User: The target is osmotically inducible protein OsmC from Sphingomonadales: MVTSAPRIREIIDATGIRLRVTLDAGAHGPSLRLGRPDLEAEVRLDVHGADLLCGYLIAARLAGRQQLPDETSYGPLAATFSLAHDPVVRIEVRRHLLDDAMLTIPATMWDRLYAELCIVGAHARALCGCTATSQAA

The starting binder is a nanobody: QVQLQESGGGLVEAGGSLRLSCLGSGLTLSTVHMGWFRQAPGKEREFVASISFLGGSTNYADSVKGRFTISRDNAKNTVYLQMSSLKPEDTAVYYCAGFLPDATIVWGQGTQVTVSS

Co-folded model of the target and the binder:
């Protein structure tokens, strides 16, 4: 069922910053768009990227003063996640034949984004009717 | 009620290996993101490794990358941390954590790992 309408949700933090989370049922499987309308910025992740981001938000939330290595997903929607000053999680998506896309997620949004990503994962599985494959690094 | 129980800690010589286990009860570990953290005396708790429930993606702290491997056995409702090439700096209490969908954290009691030089 790849013709389902997209699932759109907005996360709003205490300062009024908005993050739009859109799950698309694309021709090549589900994909996730994360957008900050205030920055006119959007990135697109596949399921692998969304899964890696969930783990990265957890690591970032609990890092304290600890530095975290950059993490990169694989495939045509490969994204790099980094923990930068302020602190923010930075998402950089290398796009084939296009300029790279970038988005920053402030710390005030990490828990809410994590919660939404958990819900999106469940919906993505329902859309494709398949079980996500897990691997150890 | 939800509980996480770590096991597998102990004393090991530098360069050695150890496998930690985290058994869940009241919580299906394949439905949540799981992590390992550690705390050495007088230091803040630090992130070690995590594994996602969705695709099994893993993250590691720089200090353990290449030496530690996190994995999950869903049939046993257990998450593991395989530690290799251990160093005295790895000495700490290691904690397992489960990250619920509402972003609350369930912590285990911790297991001591001591690496002698």
């Amino acid at each position: 069922m790849v013709t389902s309408a997209p699932r759109i949700r907005e996360i709003i933090d205490a300062t009024g910053i908005r993050l739009r989370v859109t799950l698309d049922a694309g021709a090549h499987g589900p994909s996730l768009r994360l957008g900050r309308p205030d920055l006119e910025a959007e990135v697109r992740l596949d399921v692998h990227g969304a899964d890696l981001l969930c783990g990265y938000l957890i690591a970032a939330r609990l890092a304290g003063r600890q530095q975290l290595p950059d993490e990169t997903s694989y495939g045509p929607l490969a994204a790099t996640f980094s923990l930068a000053h302020d602190p923010v999680v930075r998402i950089e998506v290398r796009r084939h034949l296009l300029d790279d896309a970038m988005l920053t997620i402030p710390a005030t949004m990490w828990d809410r984004l994590y919660a939404e990503l958990c819900i999106v994962g469940a919906h993505a599985r329902a859309l494709c009717g398949c079980t996500a494959t897990s691997q150890a690094a | 009620q939800v509980q996480l129980q770590e096991s597998g800690g102990g004393l090991v010589e530098a360069g050695g290996s150890l496998r930690l286990s985290c058994l869940g009860s009241g919580l299906t570990l394949s439905t949540v993101h799981m992590g390992w953290f550690r705390q050495a005396p007088g230091k803040e708790r630090e992130f070690v490794a995590s594994i996602s429930f969705l695709g099994g993606s893993t993250n590691y702290a720089d200090s353990v990358k290449g030496r530690f491997t996190i994995s999950r056995d869903n049939a046993k409702n257990t998450v593991y941390l395989q530690m290799s090439s251990l160093k005295p700096e790895d000495t700490a209490v290691y904690y397992c954590a489960g990250f619920l969908p509402d972003a609350t954290i369930v912590w285990g009691q911790g297991t001591q790992v001591t690496v002698s030089s």

Where does it sit?

Reply: It lies against a mostly helical surface. CDR2 surrounds the target's D51, CDR1 and CDR3 meet its I58 and Y114, and framework residues reach its L62. Numbering is sequential along each chain, not an antibody scheme. All structures and binding effects here are computed, not measured.

User: What do the binder mutations H33R, S52H and L100F do in round one?

Reply: The predicted effect is negative, and no reliable binding arrangement emerges. Originally, H33 in CDR1 rests against the target's C54, I58 and Y114, S52 in CDR2 hydrogen-bonds to target D51, and L100 in CDR3 only grazes target Y114. The larger replacements may crowd the interface, but their effects cannot be separated.

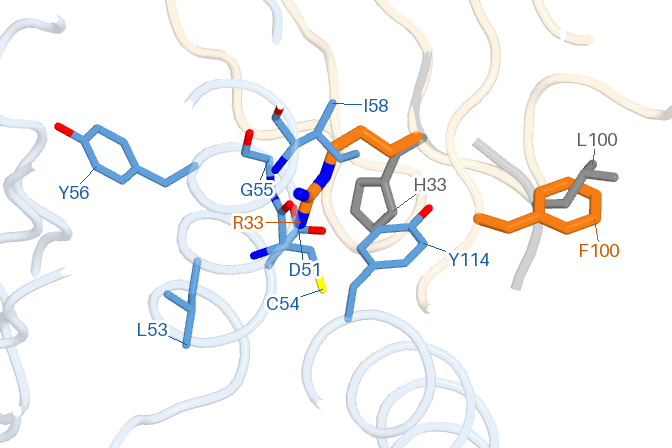
H33R and L100F laid onto the starting pose near target C54, I58 and Y114, with old side chains gray, new ones orange and target residues blue. The close-ups each come from a single predicted structure, whose polar contacts are dashed; some don't hold up in repeat predictions, and the text doesn't count them.

User: What about H33E, T58N and I105R?

Reply: Predicted affinity decreases, and the model cannot place this variant with confidence. Charges replace H33 and CDR3's I105, which lies against target R61 and L62. Burying glutamate or bringing two arginines together could be costly, though neither is tested alone. T58 in CDR2 has little contact to lose.

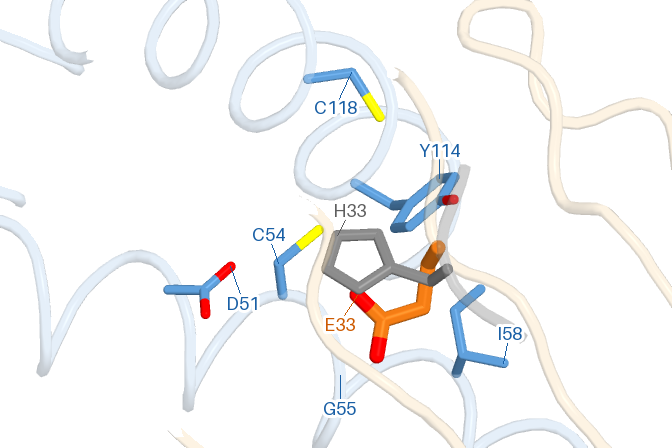
H33E with target C54, I58 and Y114.

User: And F99L on its own?

Reply: It is predicted to bind more weakly, with no dependable pose. F99 in CDR3 covers the target's I58, L62 and Y114, and its backbone hydrogen-bonds to Y114. Leucine is also hydrophobic, so the size and flat shape of the ring probably matter. The starting design remains the current lead.

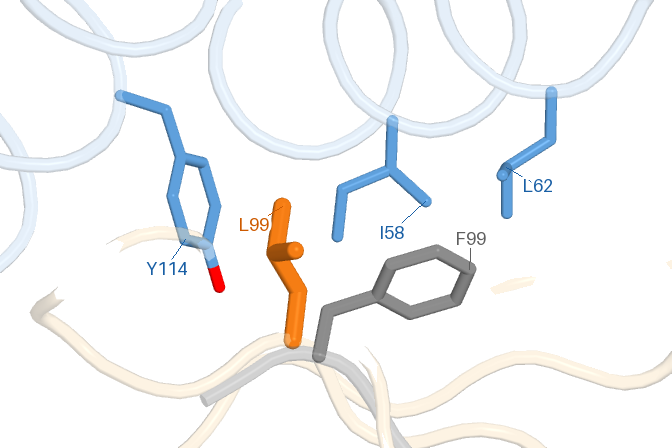
F99L with target I58, L62 and Y114.

User: Round four is G55F, in the binder's CDR2. What happens?

Reply: The mutation is expected to enhance affinity and is carried forward. Glycine offers only a backbone hydrogen bond to target D51. Phenylalanine keeps it and adds packing against target V47, H48 and D51, plausibly burying more surface. Elsewhere, binder H33 gains a hydrogen bond to target Y114, while binder F53 eases off target R125.

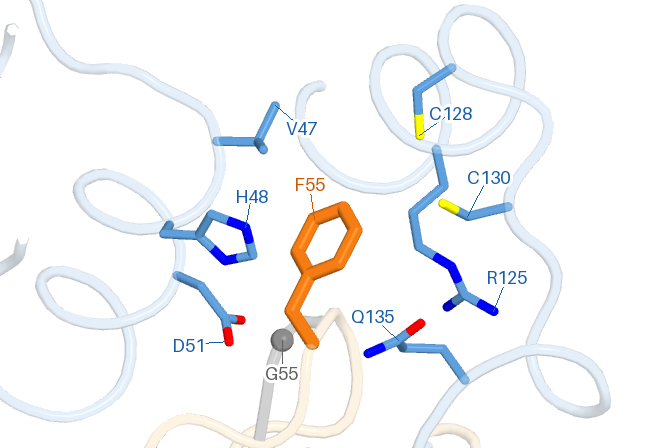
G55F with target V47, H48 and D51.

User: How does F55A compare with the current lead?

Reply: It brings a predicted loss. Alanine still touches target D51 and keeps the backbone bond, but its methyl group falls short of V47 and H48. Binder H33 also loses its bond to target Y114. Added contacts from binder S52 and L54 to D51 apparently do not compensate.

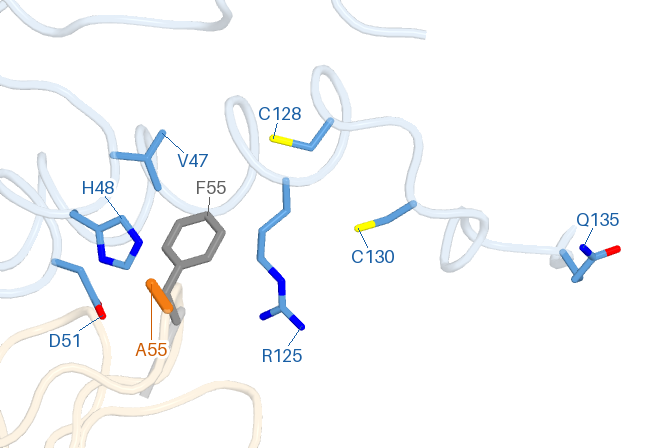
F55A with target V47, H48 and D51.

User: What if S30K, F53W and F99L come together?

Reply: Predicted affinity decreases sharply, and the complex is too uncertain to interpret. In the current lead, S30 in CDR1 makes no steady contact, F53 in CDR2 only brushes target C118 and R125, and F99 lies against target I58 and L62. F99L is a suspect given round three, but the others may contribute.

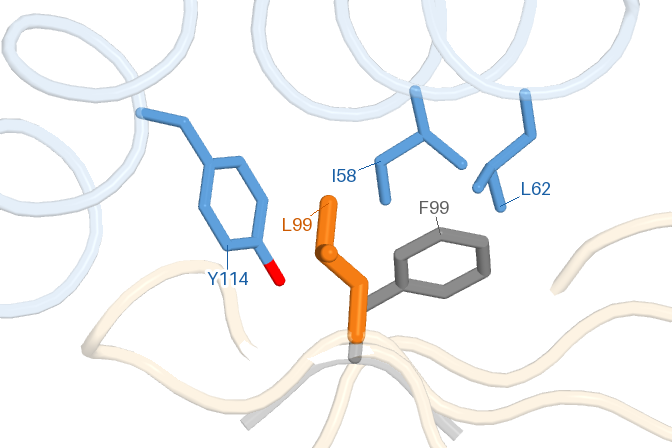
F99L with target I58, L62 and Y114.

User: What does F99L alone do now that the binder carries F55?

Reply: The predicted effect is strongly negative, again without a trustworthy pose. Removing the ring from target I58 and L62 is thus enough for a large predicted loss without S30K or F53W. The extra packing at binder position 55 does not appear to cover for it.

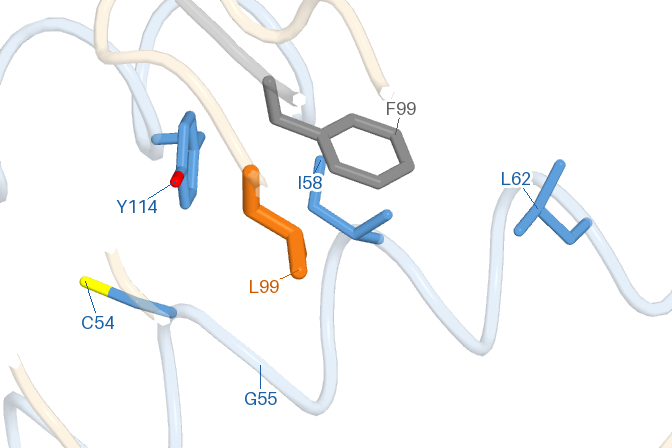
F99L with target C54, I58, L62 and Y114.

User: Round eight combines S52D, F55V and S57T in CDR2. How does it fare?

Reply: It is predicted to bind much more weakly, and no convincing complex forms. Binder S52 and S57 both hydrogen-bond to target D51, so aspartate at 52 could turn an attraction into repulsion. Valine also removes the ring beside target V47 and H48. No single mutation can be blamed.

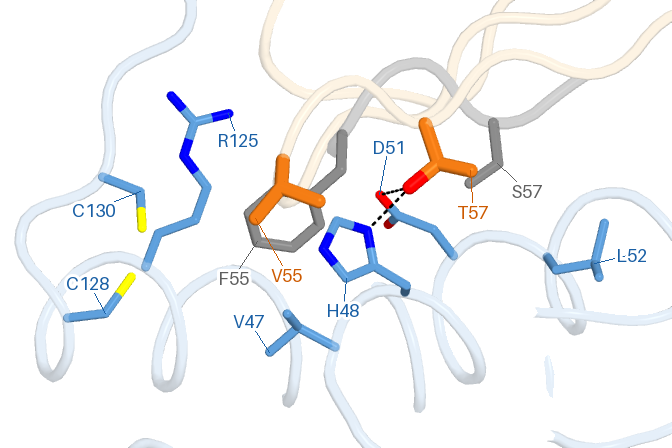
F55V and S57T with target V47, H48, D51 and L52.

User: And F55D?

Reply: This is expected to reduce affinity greatly, leaving the binder's placement unresolved. The ring that rests on target V47, H48 and D51 gives way to a carboxylate, which probably repels D51.

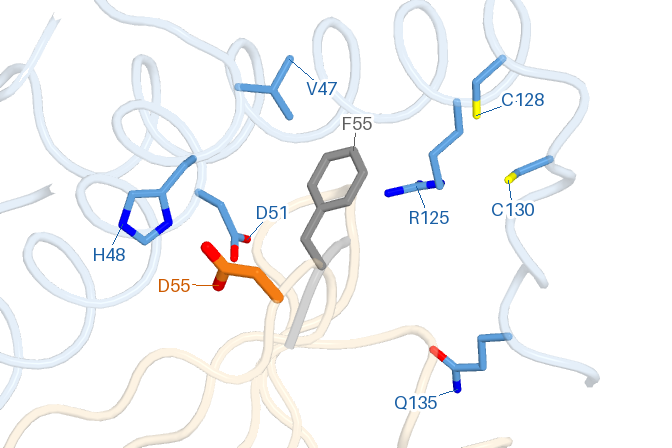
F55D with target V47, H48 and D51.

User: What does F55N do at the same position?

Reply: Predicted affinity decreases. Asparagine retains the backbone bond to target D51 but none of the ring's packing, while binder F53 gains a backbone bond to target R125. It resembles aspartate without the charge, so its smaller predicted loss supports the idea of repulsion in round nine. F55 stays.

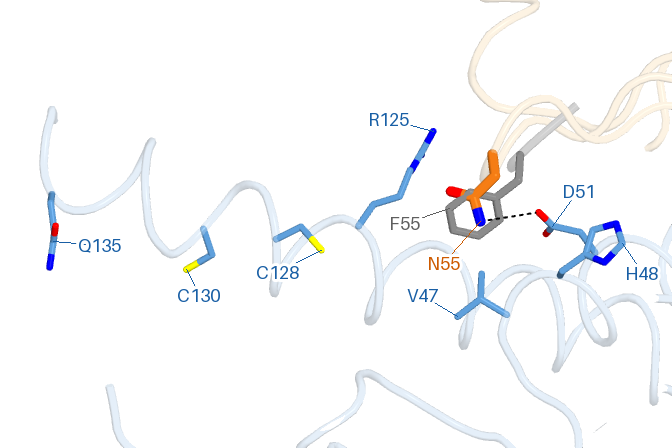
F55N with target V47, H48 and D51.

User: What comes of S52T?

Reply: A predicted gain makes this the current lead. Threonine preserves serine's hydrogen bond to target D51 and also packs against that residue. The added methyl group probably gives a closer fit here, even though binder H33 loses its hydrogen bond to target Y114.

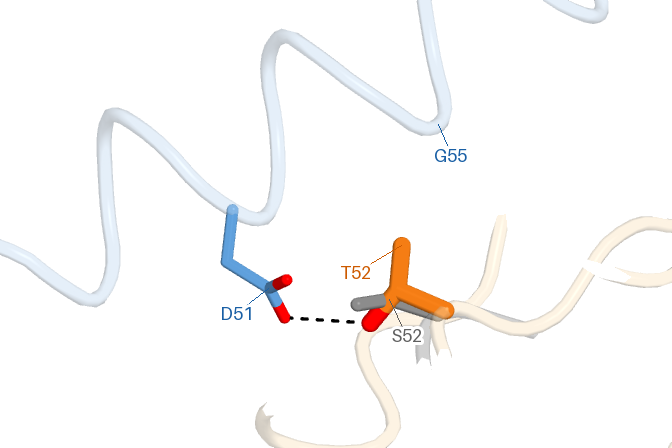
S52T with target D51 and G55.

User: How about H33P in CDR1?

Reply: The predicted effect is negative. Histidine touches target C54, I58 and Y114, whereas proline reaches only I58 and Y114. Its compact ring may fill the space less well, and it also restricts the backbone. H33 is retained.

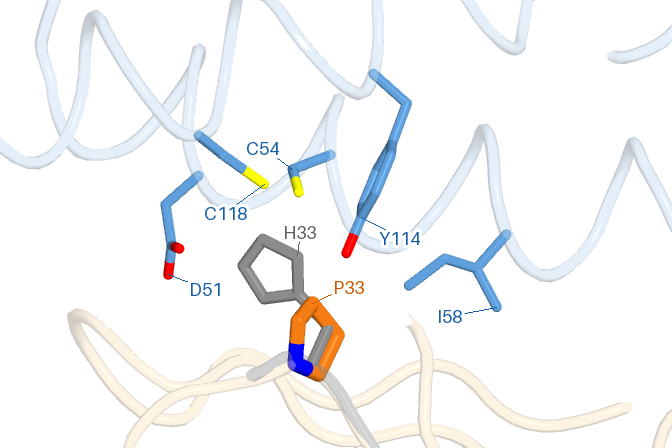
H33P with target C54, I58 and Y114.

User: Round thirteen brings L54I, S57T and T104S. What is the result?

Reply: The variant is predicted to bind more tightly, and all three mutations are kept. In CDR2, I54 preserves leucine's packing on target G121 and R125 and adds a backbone bond to R125. T57 keeps the side-chain bond to target D51 and the contact with target L52, but loses serine's backbone bond and packing with D51. Position 104 in CDR3 has no steady contact either way. These mixed changes do not clearly explain the result.

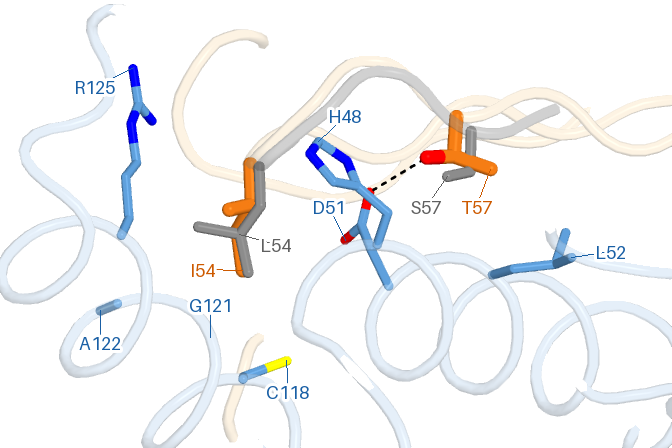
L54I and S57T with target D51, L52, G121 and R125.

User: What happens with H33Y, N59F and I105L?

Reply: There is a large predicted loss, and the binder shifts. Y33 hydrogen-bonds to the backbone of target G55 and touches I58 and Y114, but leaves C54. F59 in CDR2 packs on target L52 and G55, which asparagine only skims. L105 gives up most of isoleucine's contact with target R61 and L62. The framework also loses contacts, including the salt bridge from binder E44 to target R65. The new packing apparently cannot offset these losses.

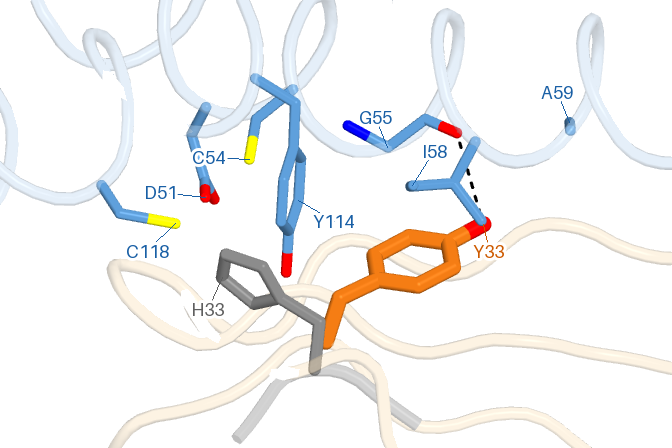
H33Y with target C54, G55, I58 and Y114.

User: And I105Q alone?

Reply: It is expected to reduce affinity. Glutamine makes only glancing contact with target R61 and L62, and binder A103 loses its backbone bond to R61, although binder P101 gains contact with target C118. Isoleucine's branched, nonpolar shape seems to suit this spot in this pose, so it stays.

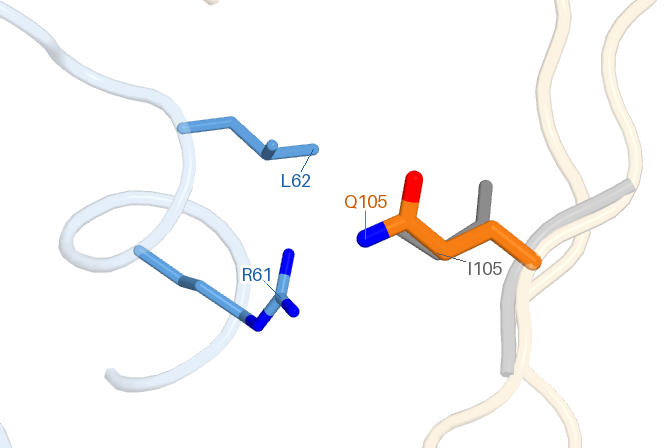
I105Q with target R61 and L62.

User: What about H33Y with T52S and F55G?

Reply: Predicted affinity increases, and this becomes the current lead. The binder shifts, with Y33 lying against target C54, G55, I58 and Y114 and making a backbone bond to Y114. S52 now hydrogen-bonds to both the side chain and backbone of target D51. Binder G55 gives up the ring's packing but keeps its backbone bond to D51. Binder F53 gains target C54, Y114 and L117, while framework contacts with target L62, R65 and Q66 disappear.

The mutations cannot be credited separately. Since H33Y also appears in round fourteen, and the other two reverse earlier predicted gains, their value probably depends on their neighbours and the pose.

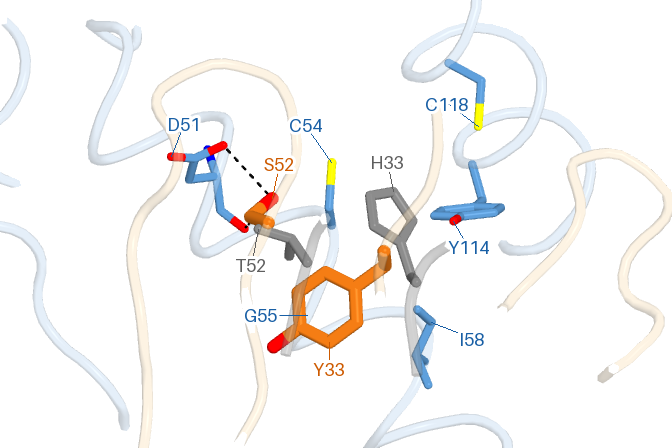
H33Y and T52S with target D51, C54, I58 and Y114.

User: What do S52Y, I54M and P101H do?

Reply: The predicted effect is strongly negative, so the current lead stands. Y52 packs on target D51, L52 and G55 but loses serine's hydrogen bonds. M54 reaches beyond isoleucine's contact with target A50 to D51, L117 and G121. H101 keeps proline's contact with target C118 but loses A115. Binder Y33 also leaves target C54, and binder F53 leaves Y114. The added bulk may disrupt the fit, though no mutation is isolated.

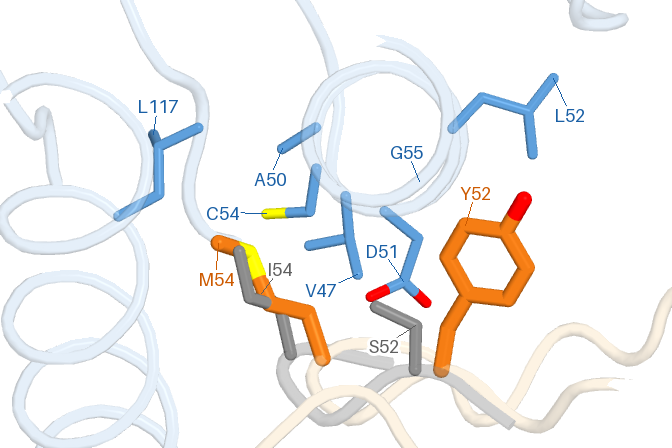
I54M and S52Y with target A50, D51, L52 and L117.

User: Which design comes out best overall?

Reply: The round sixteen design, which has a confidently modelled interface and is predicted to bind far more tightly than the start. Its net mutations are H33Y, L54I, S57T and T104S: QVQLQESGGGLVEAGGSLRLSCLGSGLTLSTVYMGWFRQAPGKEREFVASISFIGGTTNYADSVKGRFTISRDNAKNTVYLQMSSLKPEDTAVYYCAGFLPDASIVWGQGTQVTVSS

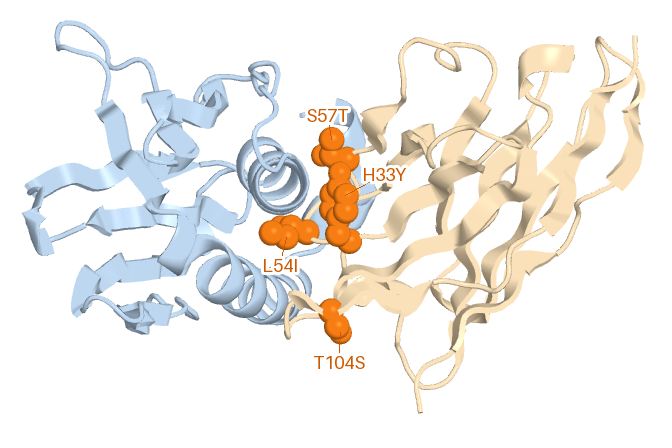
The final complex, with the target pale blue, the binder pale orange and side chains that differ from the start as orange spheres.

User: What does this target want from a binder?

Reply: The predictions favor a CDR2 that surrounds target D51 with hydrogen bonds, from the backbone at binder positions 54 to 57 and from small hydroxyl side chains at 52 and 57. They also favor aromatic rings over the target's C54, I58 and Y114, supplied by binder Y33, F53 and F99, with the clearest evidence for F99. In CDR3, P101 meets target A115 and C118, and A103 makes a backbone bond to target R61.

Other preferences depend on the pose. Before the shift in round sixteen, the predictions favor phenylalanine at binder position 55 and isoleucine at 105, yet the final design has glycine at 55. They argue against negative charge near target D51, leucine at binder position 99 and proline at 33. Bulky residues at 52 and charges at 33 also look unfavorable, though they appear only alongside other mutations.